The surface that this 71-residue minibinder covers on the bacterial addiction module toxin RelE is a stretch of β-sheet with exposed hydrophobic side chains. Around it lie a tryptophan-bearing loop, a helix and several arginines and lysines.

Target sequence: MSYHTQYSRQAAKRLDGLDRATRQRMERRLDELEENPYDPRISKLLKGWESLRSSRVGDWRILYTIQEETKTIYIVAIRPRGDAYRNL

Starting binder sequence: EELDLDKMSPKELAKLAKSLMKEKGFKTGDDAFKYILKMLSSKDPREREDAFKFAYVLAGLPEAEEEEEEE

Co-folded model of the target and the binder:
Amino acid sequence: MSYHTQYSRQAAKRLDGLDRATRQRMERRLDELEENPYDPRISKLLKGWESLRSSRVGDWRILYTIQEETKTIYIVAIRPRGDAYRNL
Amino acid sequence: EELDLDKMSPKELAKLAKSLMKEKGFKTGDDAFKYILKMLSSKDPREREDAFKFAYVLAGLPEAEEEEEEE
Repeated sequence: MSYHTQYSRQAAKRLDGLDRATRQRMERRLDELEENPYDPRISKLLKGWESLRSSRVGDWRILYTIQEETKTIYIVAIRPRGDAYRNL
Repeated sequence: EELDLDKMSPKELAKLAKSLMKEKGFKTGDDAFKYILKMLSSKDPREREDAFKFAYVLAGLPEAEEEEEEE
């Protein structure tokens, strides 16, 4: 009944690049999402969208979508929130 | 072909998303995203990778809107 997670290359690269403490928090959140990716305590639909959900972990967010037929969570991105983006 | 999407801000991604949607003929980001969800389940790994990249870019639209509300 639990979900399985697949990562984009961008999401996997970002997760590997986090400091150890932040990565551990992210991995624990990802485990929670595999148990229930719709849990309103940790997940919200992005404003105005039906299929893209967000889970906040500190200064980061996990952007993902779910395919119910296969019980698969697709992790699209792990990105900094708001002003956490560096100048590009 | 390999843009460094990790360095783009939500506003930059949103601008790219609008350009890609116009090129591909989608009227809204949500319509484009529903199409991408179908591609994410493709058995072709290149289609899945392309779908992930498009989804990454499209997610900039709602993220940029959230940042504007905070400012």

All structures and binding effects described here are computed predictions, not measurements.

In the starting design, binder helices 2 and 3 make most of the contacts. The binder's Phe33 lies against target Trp49, while its Phe52 and Tyr56 rest on the sheet. Each candidate is built from the current lead, initially this starting design, and compared with it.

## Candidate 1: E63L

On this prediction, E63L would make binding stronger. In binder helix 3, Glu63 forms salt bridges with target Arg61 and Arg79. Leucine gives these up, stays against Arg61 and reaches target Leu46, suggesting that nonpolar packing is worth more here than charge pairing. Elsewhere, binder Asp6 engages target Gln10 and Arg14. This candidate becomes the current lead.

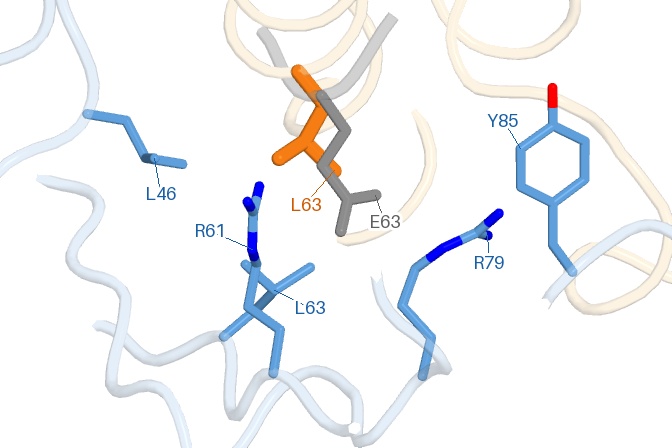
E63L near target Leu46, Arg61 and Arg79, with the old side chain gray, the new one orange and target residues blue. Dashes in these pictures mark polar contacts in a single prediction; some don't hold up in repeat predictions, and the text doesn't count them.

## Candidate 2: L5V, F52K, L61F

The predicted outcome of L5V, F52K and L61F is a greatly destabilized complex. No reliable binding arrangement emerges, so only the old contacts offer clues. Binder Phe52 rests on target Tyr7, Tyr74, Ile75 and Val76, where a lysine's charge would plausibly be costly to bury. The other two changes may also contribute.

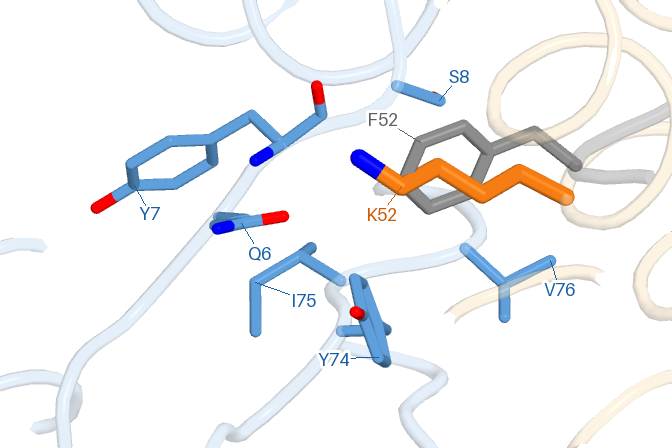
F52K beside target Tyr7, Tyr74, Ile75 and Val76.

## Candidate 3: S41N, Y56T, P62F

With S41N, Y56T and P62F, affinity is expected to decrease. Binder Asn41 gains a hydrogen bond to target Tyr74, and Phe62 spreads across the target's Trp49 loop. The short Thr56, however, loses tyrosine's packing and its hydrogen bond to target Arg79. New contacts in one place need not repay losses in another.

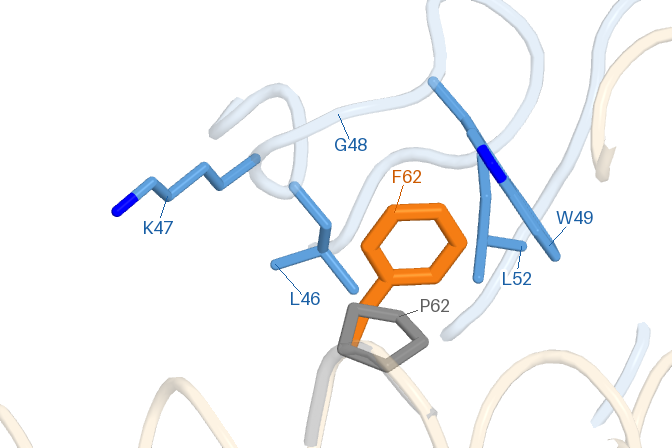
P62F with target Leu46, Lys47, Trp49 and Leu52.

## Candidate 4: F33S, Y56W, P62W

Relative to the current lead, F33S, Y56W and P62W reduce predicted binding. Binder Ser33 offers a hydrogen bond to target Ser51 in place of aromatic packing against Trp49, Leu52 and Thr65. Binder Trp56 still touches target Arg79 but loses the hydrogen bond, and Trp62 no longer meets target Trp49. Any of these losses could matter.

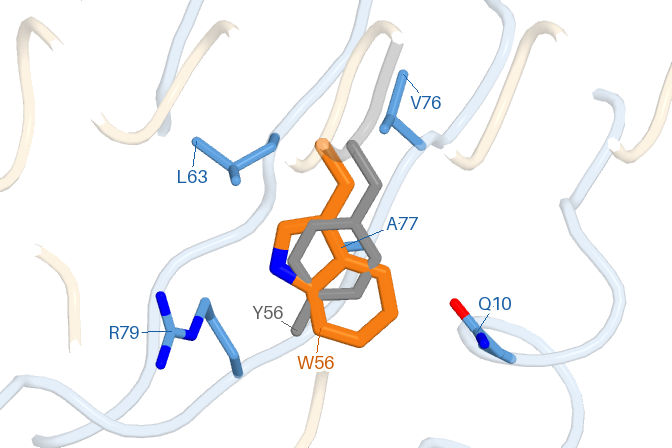
Y56W among target Gln10, Val76, Ala77 and Arg79.

## Candidate 5: L40I, L58V, L63D

Put simply, L40I, L58V and L63D are predicted to make the binder stick far less tightly, and it cannot be placed on the target with confidence. In the current lead, these leucines touch target Tyr74, Trp49 and Leu46, respectively. β-branched residues and aspartate suit helices less well than leucine, so both packing and helix stability may suffer.

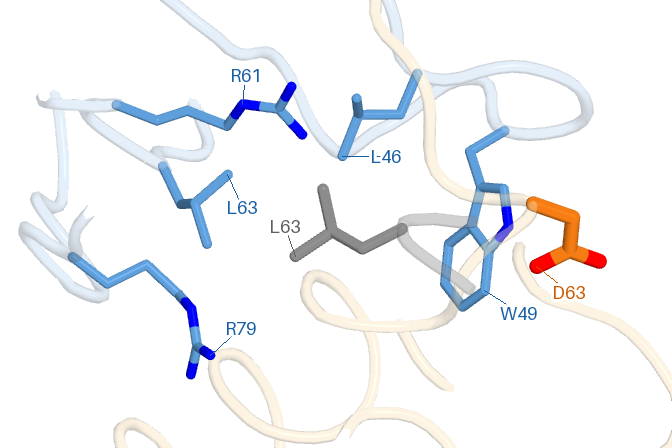
L63D laid onto the earlier design's pose, near target Leu46, Arg61 and Arg79.

## Candidate 6: F33Y, E49Y, P62I

One would expect the variant with F33Y, E49Y and P62I to bind more weakly than the current lead. Binder Tyr33 loses contact with target Ser51 and Thr65, perhaps because the added hydroxyl fits poorly. Binder Tyr49 drops a hydrogen bond to the backbone of target Arg9. Ile62 adds contact with target Leu52, apparently without compensating.

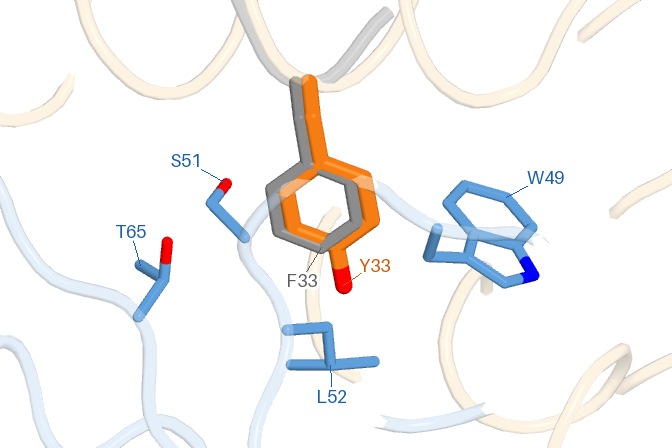
F33Y with target Trp49, Ser51, Leu52 and Thr65.

## Candidate 7: D30I, F33Y, Y56H

On this prediction, D30I, F33Y and Y56H would make binding much weaker. Binder Ile30 cannot keep aspartate's hydrogen bond to the backbone of target Glu50, Tyr33 loses target Leu52 and Thr65, and His56 retains only target Ala77. The whole binder shifts, possibly because helices 2 and 3 lose their footing together.

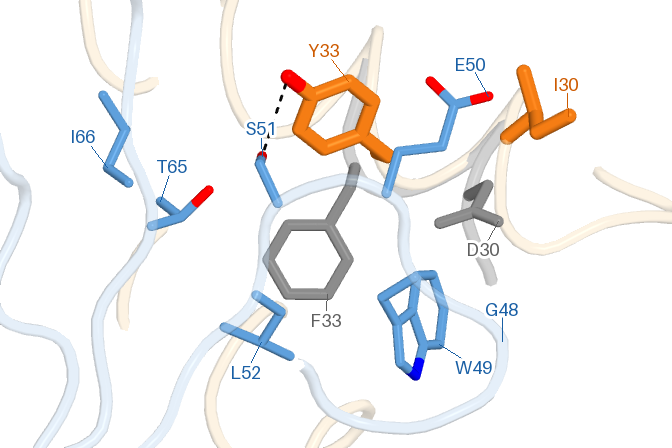
F33Y and D30I near target Trp49, Glu50, Ser51 and Leu52.

## Candidate 8: D6N

The computed outcome of D6N is an essentially unchanged complex. In the binder's N-terminal loop, asparagine keeps the hydrogen bond to target Gln10 but loses the salt bridge with Arg14. That charge pair seems to contribute little, as is common where water competes for the charges. The current lead stays.

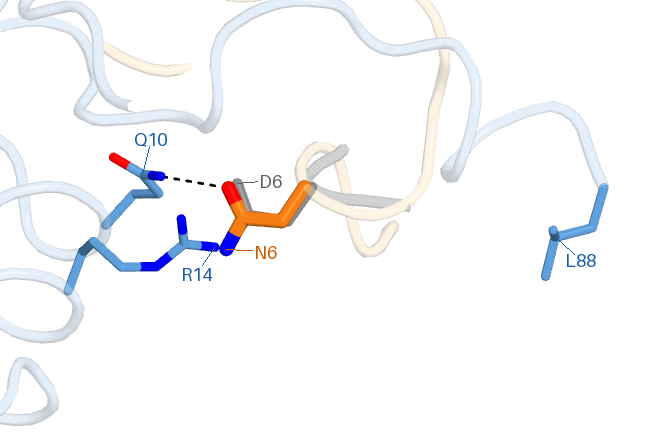
D6N beside target Gln10 and Arg14.

## Candidate 9: P10N, L37M, E69R

With P10N, L37M and E69R, affinity is predicted to increase. In binder helix 2, Leu37 touches only target Gln67, whereas the longer methionine lies along Thr65, Ile66 and Gln67. Binder Asn10 gives up proline's contact with target Tyr85, and Arg69 loses a salt bridge with target Lys47. The added packing is a plausible source of the gain, though it is not tested alone. All three changes enter the current lead.

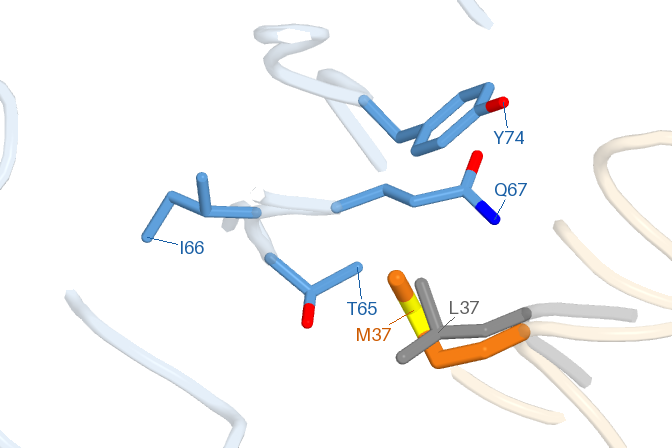
L37M alongside target Thr65, Ile66 and Gln67.

## Candidate 10: D6N, D30N, P62A

What D6N, D30N and P62A do to predicted binding is improve it greatly. Binder Asn30 removes a negative charge beside target Glu50, hydrogen bonds to the backbone of Gly48 and Glu50, and touches Trp49. Binder Asn6 makes backbone-mediated hydrogen bonds with target Gln10 and Arg14, while Ala62 keeps target Trp49 and releases Leu46.

D6N alone makes little difference in candidate 8, which points toward the other two changes or the combination. All three are carried forward.

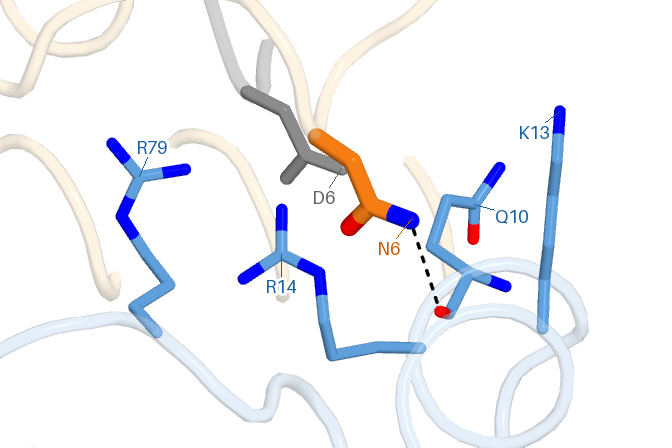
D6N with target Gln10, Lys13, Arg14 and Arg79.

## Candidate 11: S41Q

Put simply, S41Q is predicted to leave the binder sticking about as before. Ser41, in binder helix 2, only grazes the target. Glutamine reaches target Gln67, but binder Met37 loses its backbone hydrogen bond to that same residue, so the effects may cancel. The change is not kept.

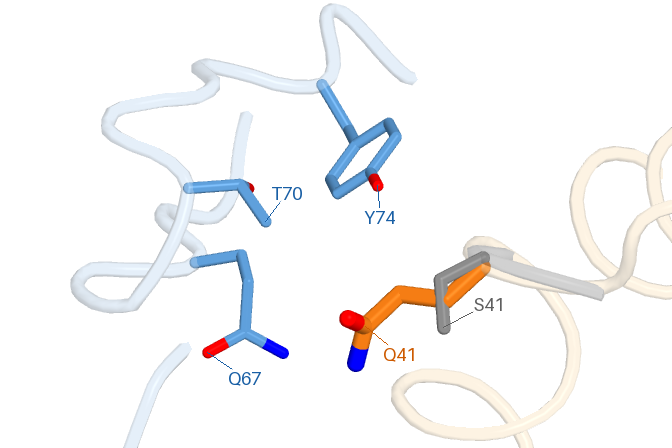
S41Q near target Gln67, Thr70 and Tyr74.

## Candidate 12: N6S, L13K, F52M

One would expect N6S, L13K and F52M to weaken binding. Binder Ser6 loses asparagine's hydrogen bonds to the target helix, and Lys13 puts a positive charge beside target Arg79, where leucine had packed. The binder's N-terminal loop also loses its backbone hydrogen bonds to Arg79. Met52 keeps most of phenylalanine's partners but no longer reaches target Gln6.

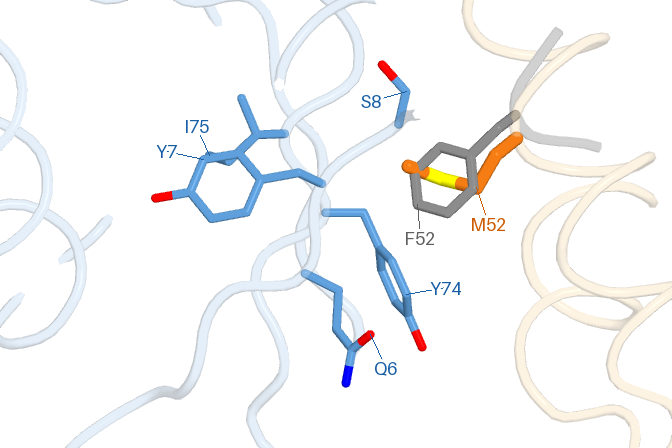
F52M with target Gln6, Tyr7, Ser8 and Tyr74.

## Candidate 13: L5M, N30F, E66Y

On this prediction, L5M, N30F and E66Y would make binding weaker. Binder Met5 preserves leucine's contacts, but Phe30 cannot form asparagine's hydrogen bonds to the target loop. Binder Tyr66 trades a salt bridge with target Arg61 for contacts with Leu46 and Lys47. The aromatic rings seem poor substitutes for these polar interactions.

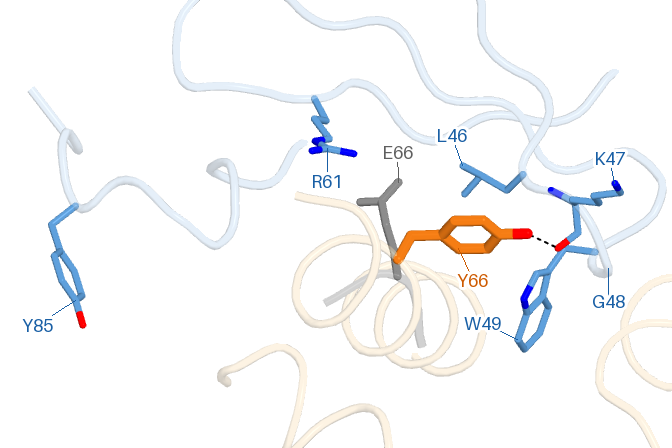
E66Y near target Leu46, Lys47 and Arg61.

## Candidate 14: L5E, M8K, E66N

The modelled outcome of L5E, M8K and E66N is a much less stable complex. Binder Glu5 loses contact with target Gln10 and a backbone hydrogen bond to Arg79, and its neighbor Asp4 parts from target Lys13. Binder Lys8 keeps its backbone hydrogen bond but adds positive charge to a basic neighborhood. Asn66 forfeits the salt bridge with target Arg61.

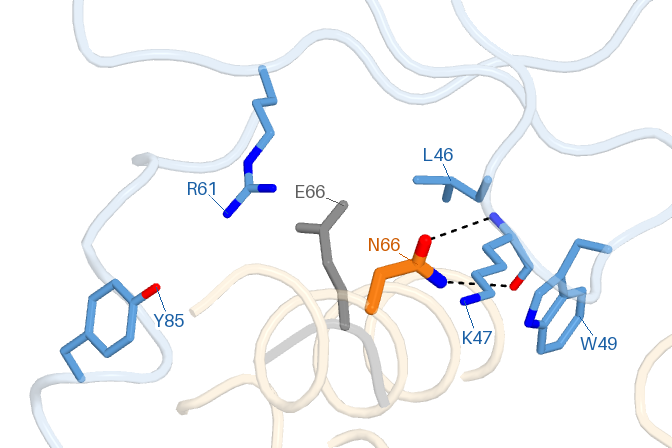
E66N beside target Leu46, Lys47 and Arg61.

## Candidate 15: E70D

With E70D, affinity is expected to stay put. Near the binder's C-terminus, neither side chain makes lasting contact with the target, and the charge is conserved, which likely explains the indifference. The current lead keeps Glu70.

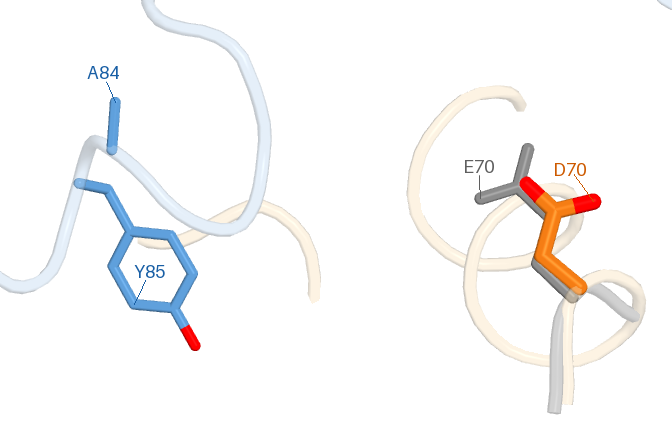
E70D with target Ala84 and Tyr85.

## Candidate 16: F33A, L40N, S41K

Relative to the current lead, F33A, L40N and S41K sharply reduce predicted binding. Binder Ala33 loses the ring's packing against target Trp49, Leu52 and Thr65, and Asn40 sets a polar group against target Tyr74. A new salt bridge from binder Lys41 to target Glu69 apparently cannot replace the hydrophobic face of helix 2.

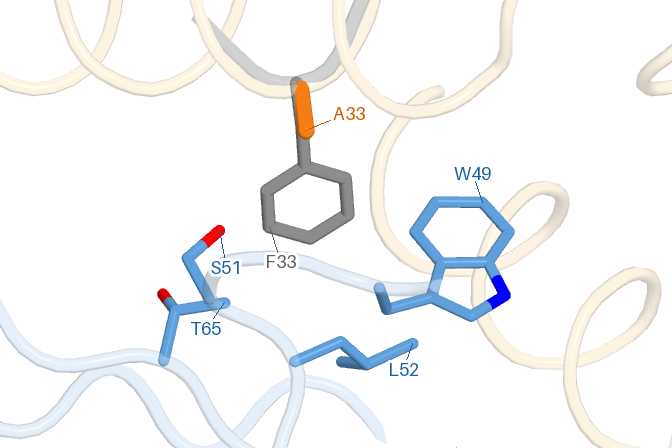
F33A among target Trp49, Ser51, Leu52 and Thr65.

## Candidate 17: M37R, K53R, R69A

Put simply, M37R, K53R and R69A leave the modelled grip on the target about the same. Binder Arg37 stays against target Thr65 and hydrogen bonds to it and to the Ile66 backbone, suggesting that this site accepts different long side chains. Binder Arg53 hardly reaches the target, and Ala69 removes both contact and repulsion with target Lys47. None of these changes is kept.

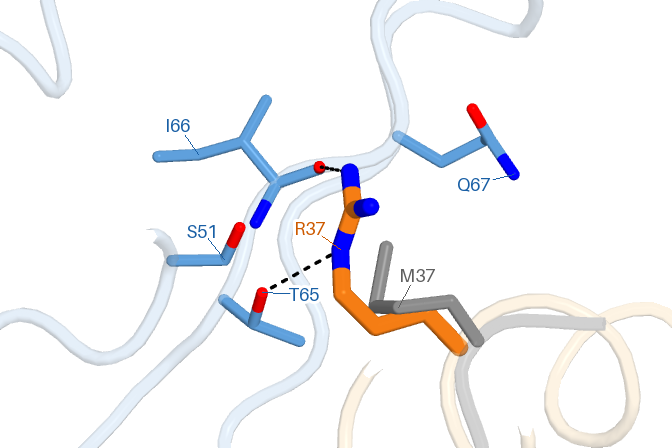
M37R alongside target Ser51, Thr65, Ile66 and Gln67.

## Candidate 18: A62V, E66K, R69S

One would expect the variant with A62V, E66K and R69S to bind far more weakly. Binder Lys66 replaces attraction to target Arg61 with a like charge near Lys44, and Ser69 leaves target Lys47. Binder Val62 touches more of the target's Trp49 loop, yet Asn30 loses part of its hold there, hinting that extra bulk disturbs the fit.

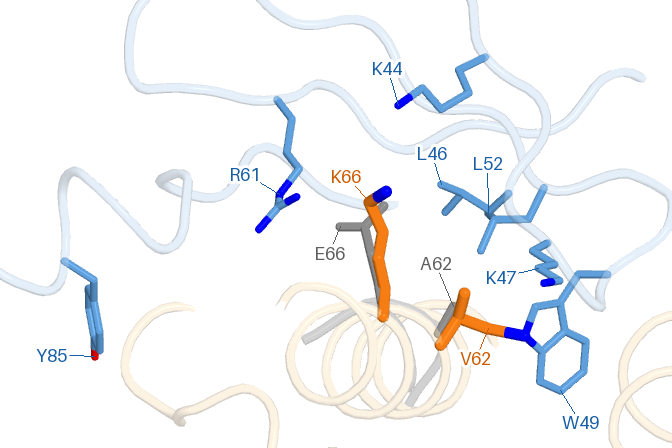
A62V and E66K near target Lys44, Leu46, Trp49 and Arg61.

## Candidate 19: A55V, A59R, E66Q

On this prediction, A55V, A59R and E66Q would make binding much weaker, with no dependable bound structure to inspect. In the current lead, binder Ala55 and Ala59 sit against target Val76 and Leu63, so larger residues may push helix 3 off the sheet. Gln66 also lacks the charge that pairs with target Arg61.

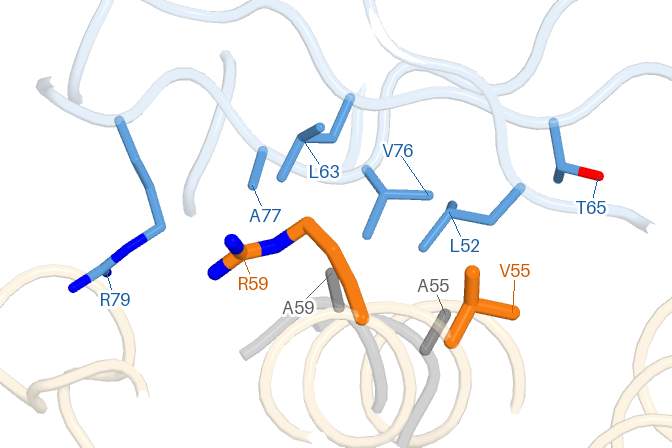
A59R and A55V with target Leu63, Thr65, Val76 and Ala77.

## What RelE wants from a binder

The best design is candidate 10, which carries D6N, P10N, D30N, L37M, P62A, E63L and E69R. It is predicted to bind far better than the starting design, through a confidently modelled interface.

Final binder sequence: EELDLNKMSNKELAKLAKSLMKEKGFKTGNDAFKYIMKMLSSKDPREREDAFKFAYVLAGLALAEEEEREE

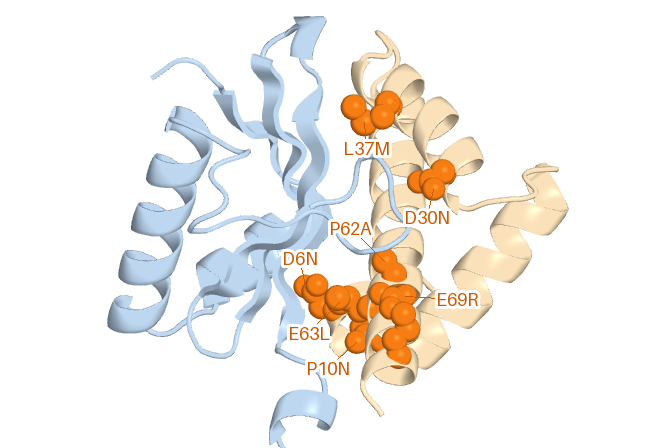
The final complex, with the target pale blue, the binder pale orange and side chains that differ from the start as orange spheres.

The predictions favor an aromatic core on the binder: Phe33 against target Trp49 and Leu52, Phe52 against target Tyr7 and Tyr74, and Tyr56 hydrogen bonded to target Arg79. Around it, they favor leucine at binder position 63, a long side chain at 37 and small alanines at 55, 59 and 62. Of these preferences, only Leu63 rests on an isolated change, and the rest are inferred from combinations.

At the rim, the favored pattern is a neutral Asn30 bonding to the target loop's backbone, an acidic Glu66 facing target Arg61, and an N-terminal loop lying against target Gln10 and Arg79. Binder positions 41 and 70 tolerate modest polar changes.

The predictions argue against shrinking the aromatic anchors or making them more polar, adding bulk at the close-fitting alanines, removing the charge at binder position 66, and placing lysines beside target Arg79 or Lys44. Although this surface is rich in basic residues, the modelled interface seems to depend more on well-fitted packing and backbone hydrogen bonds than on collecting salt bridges.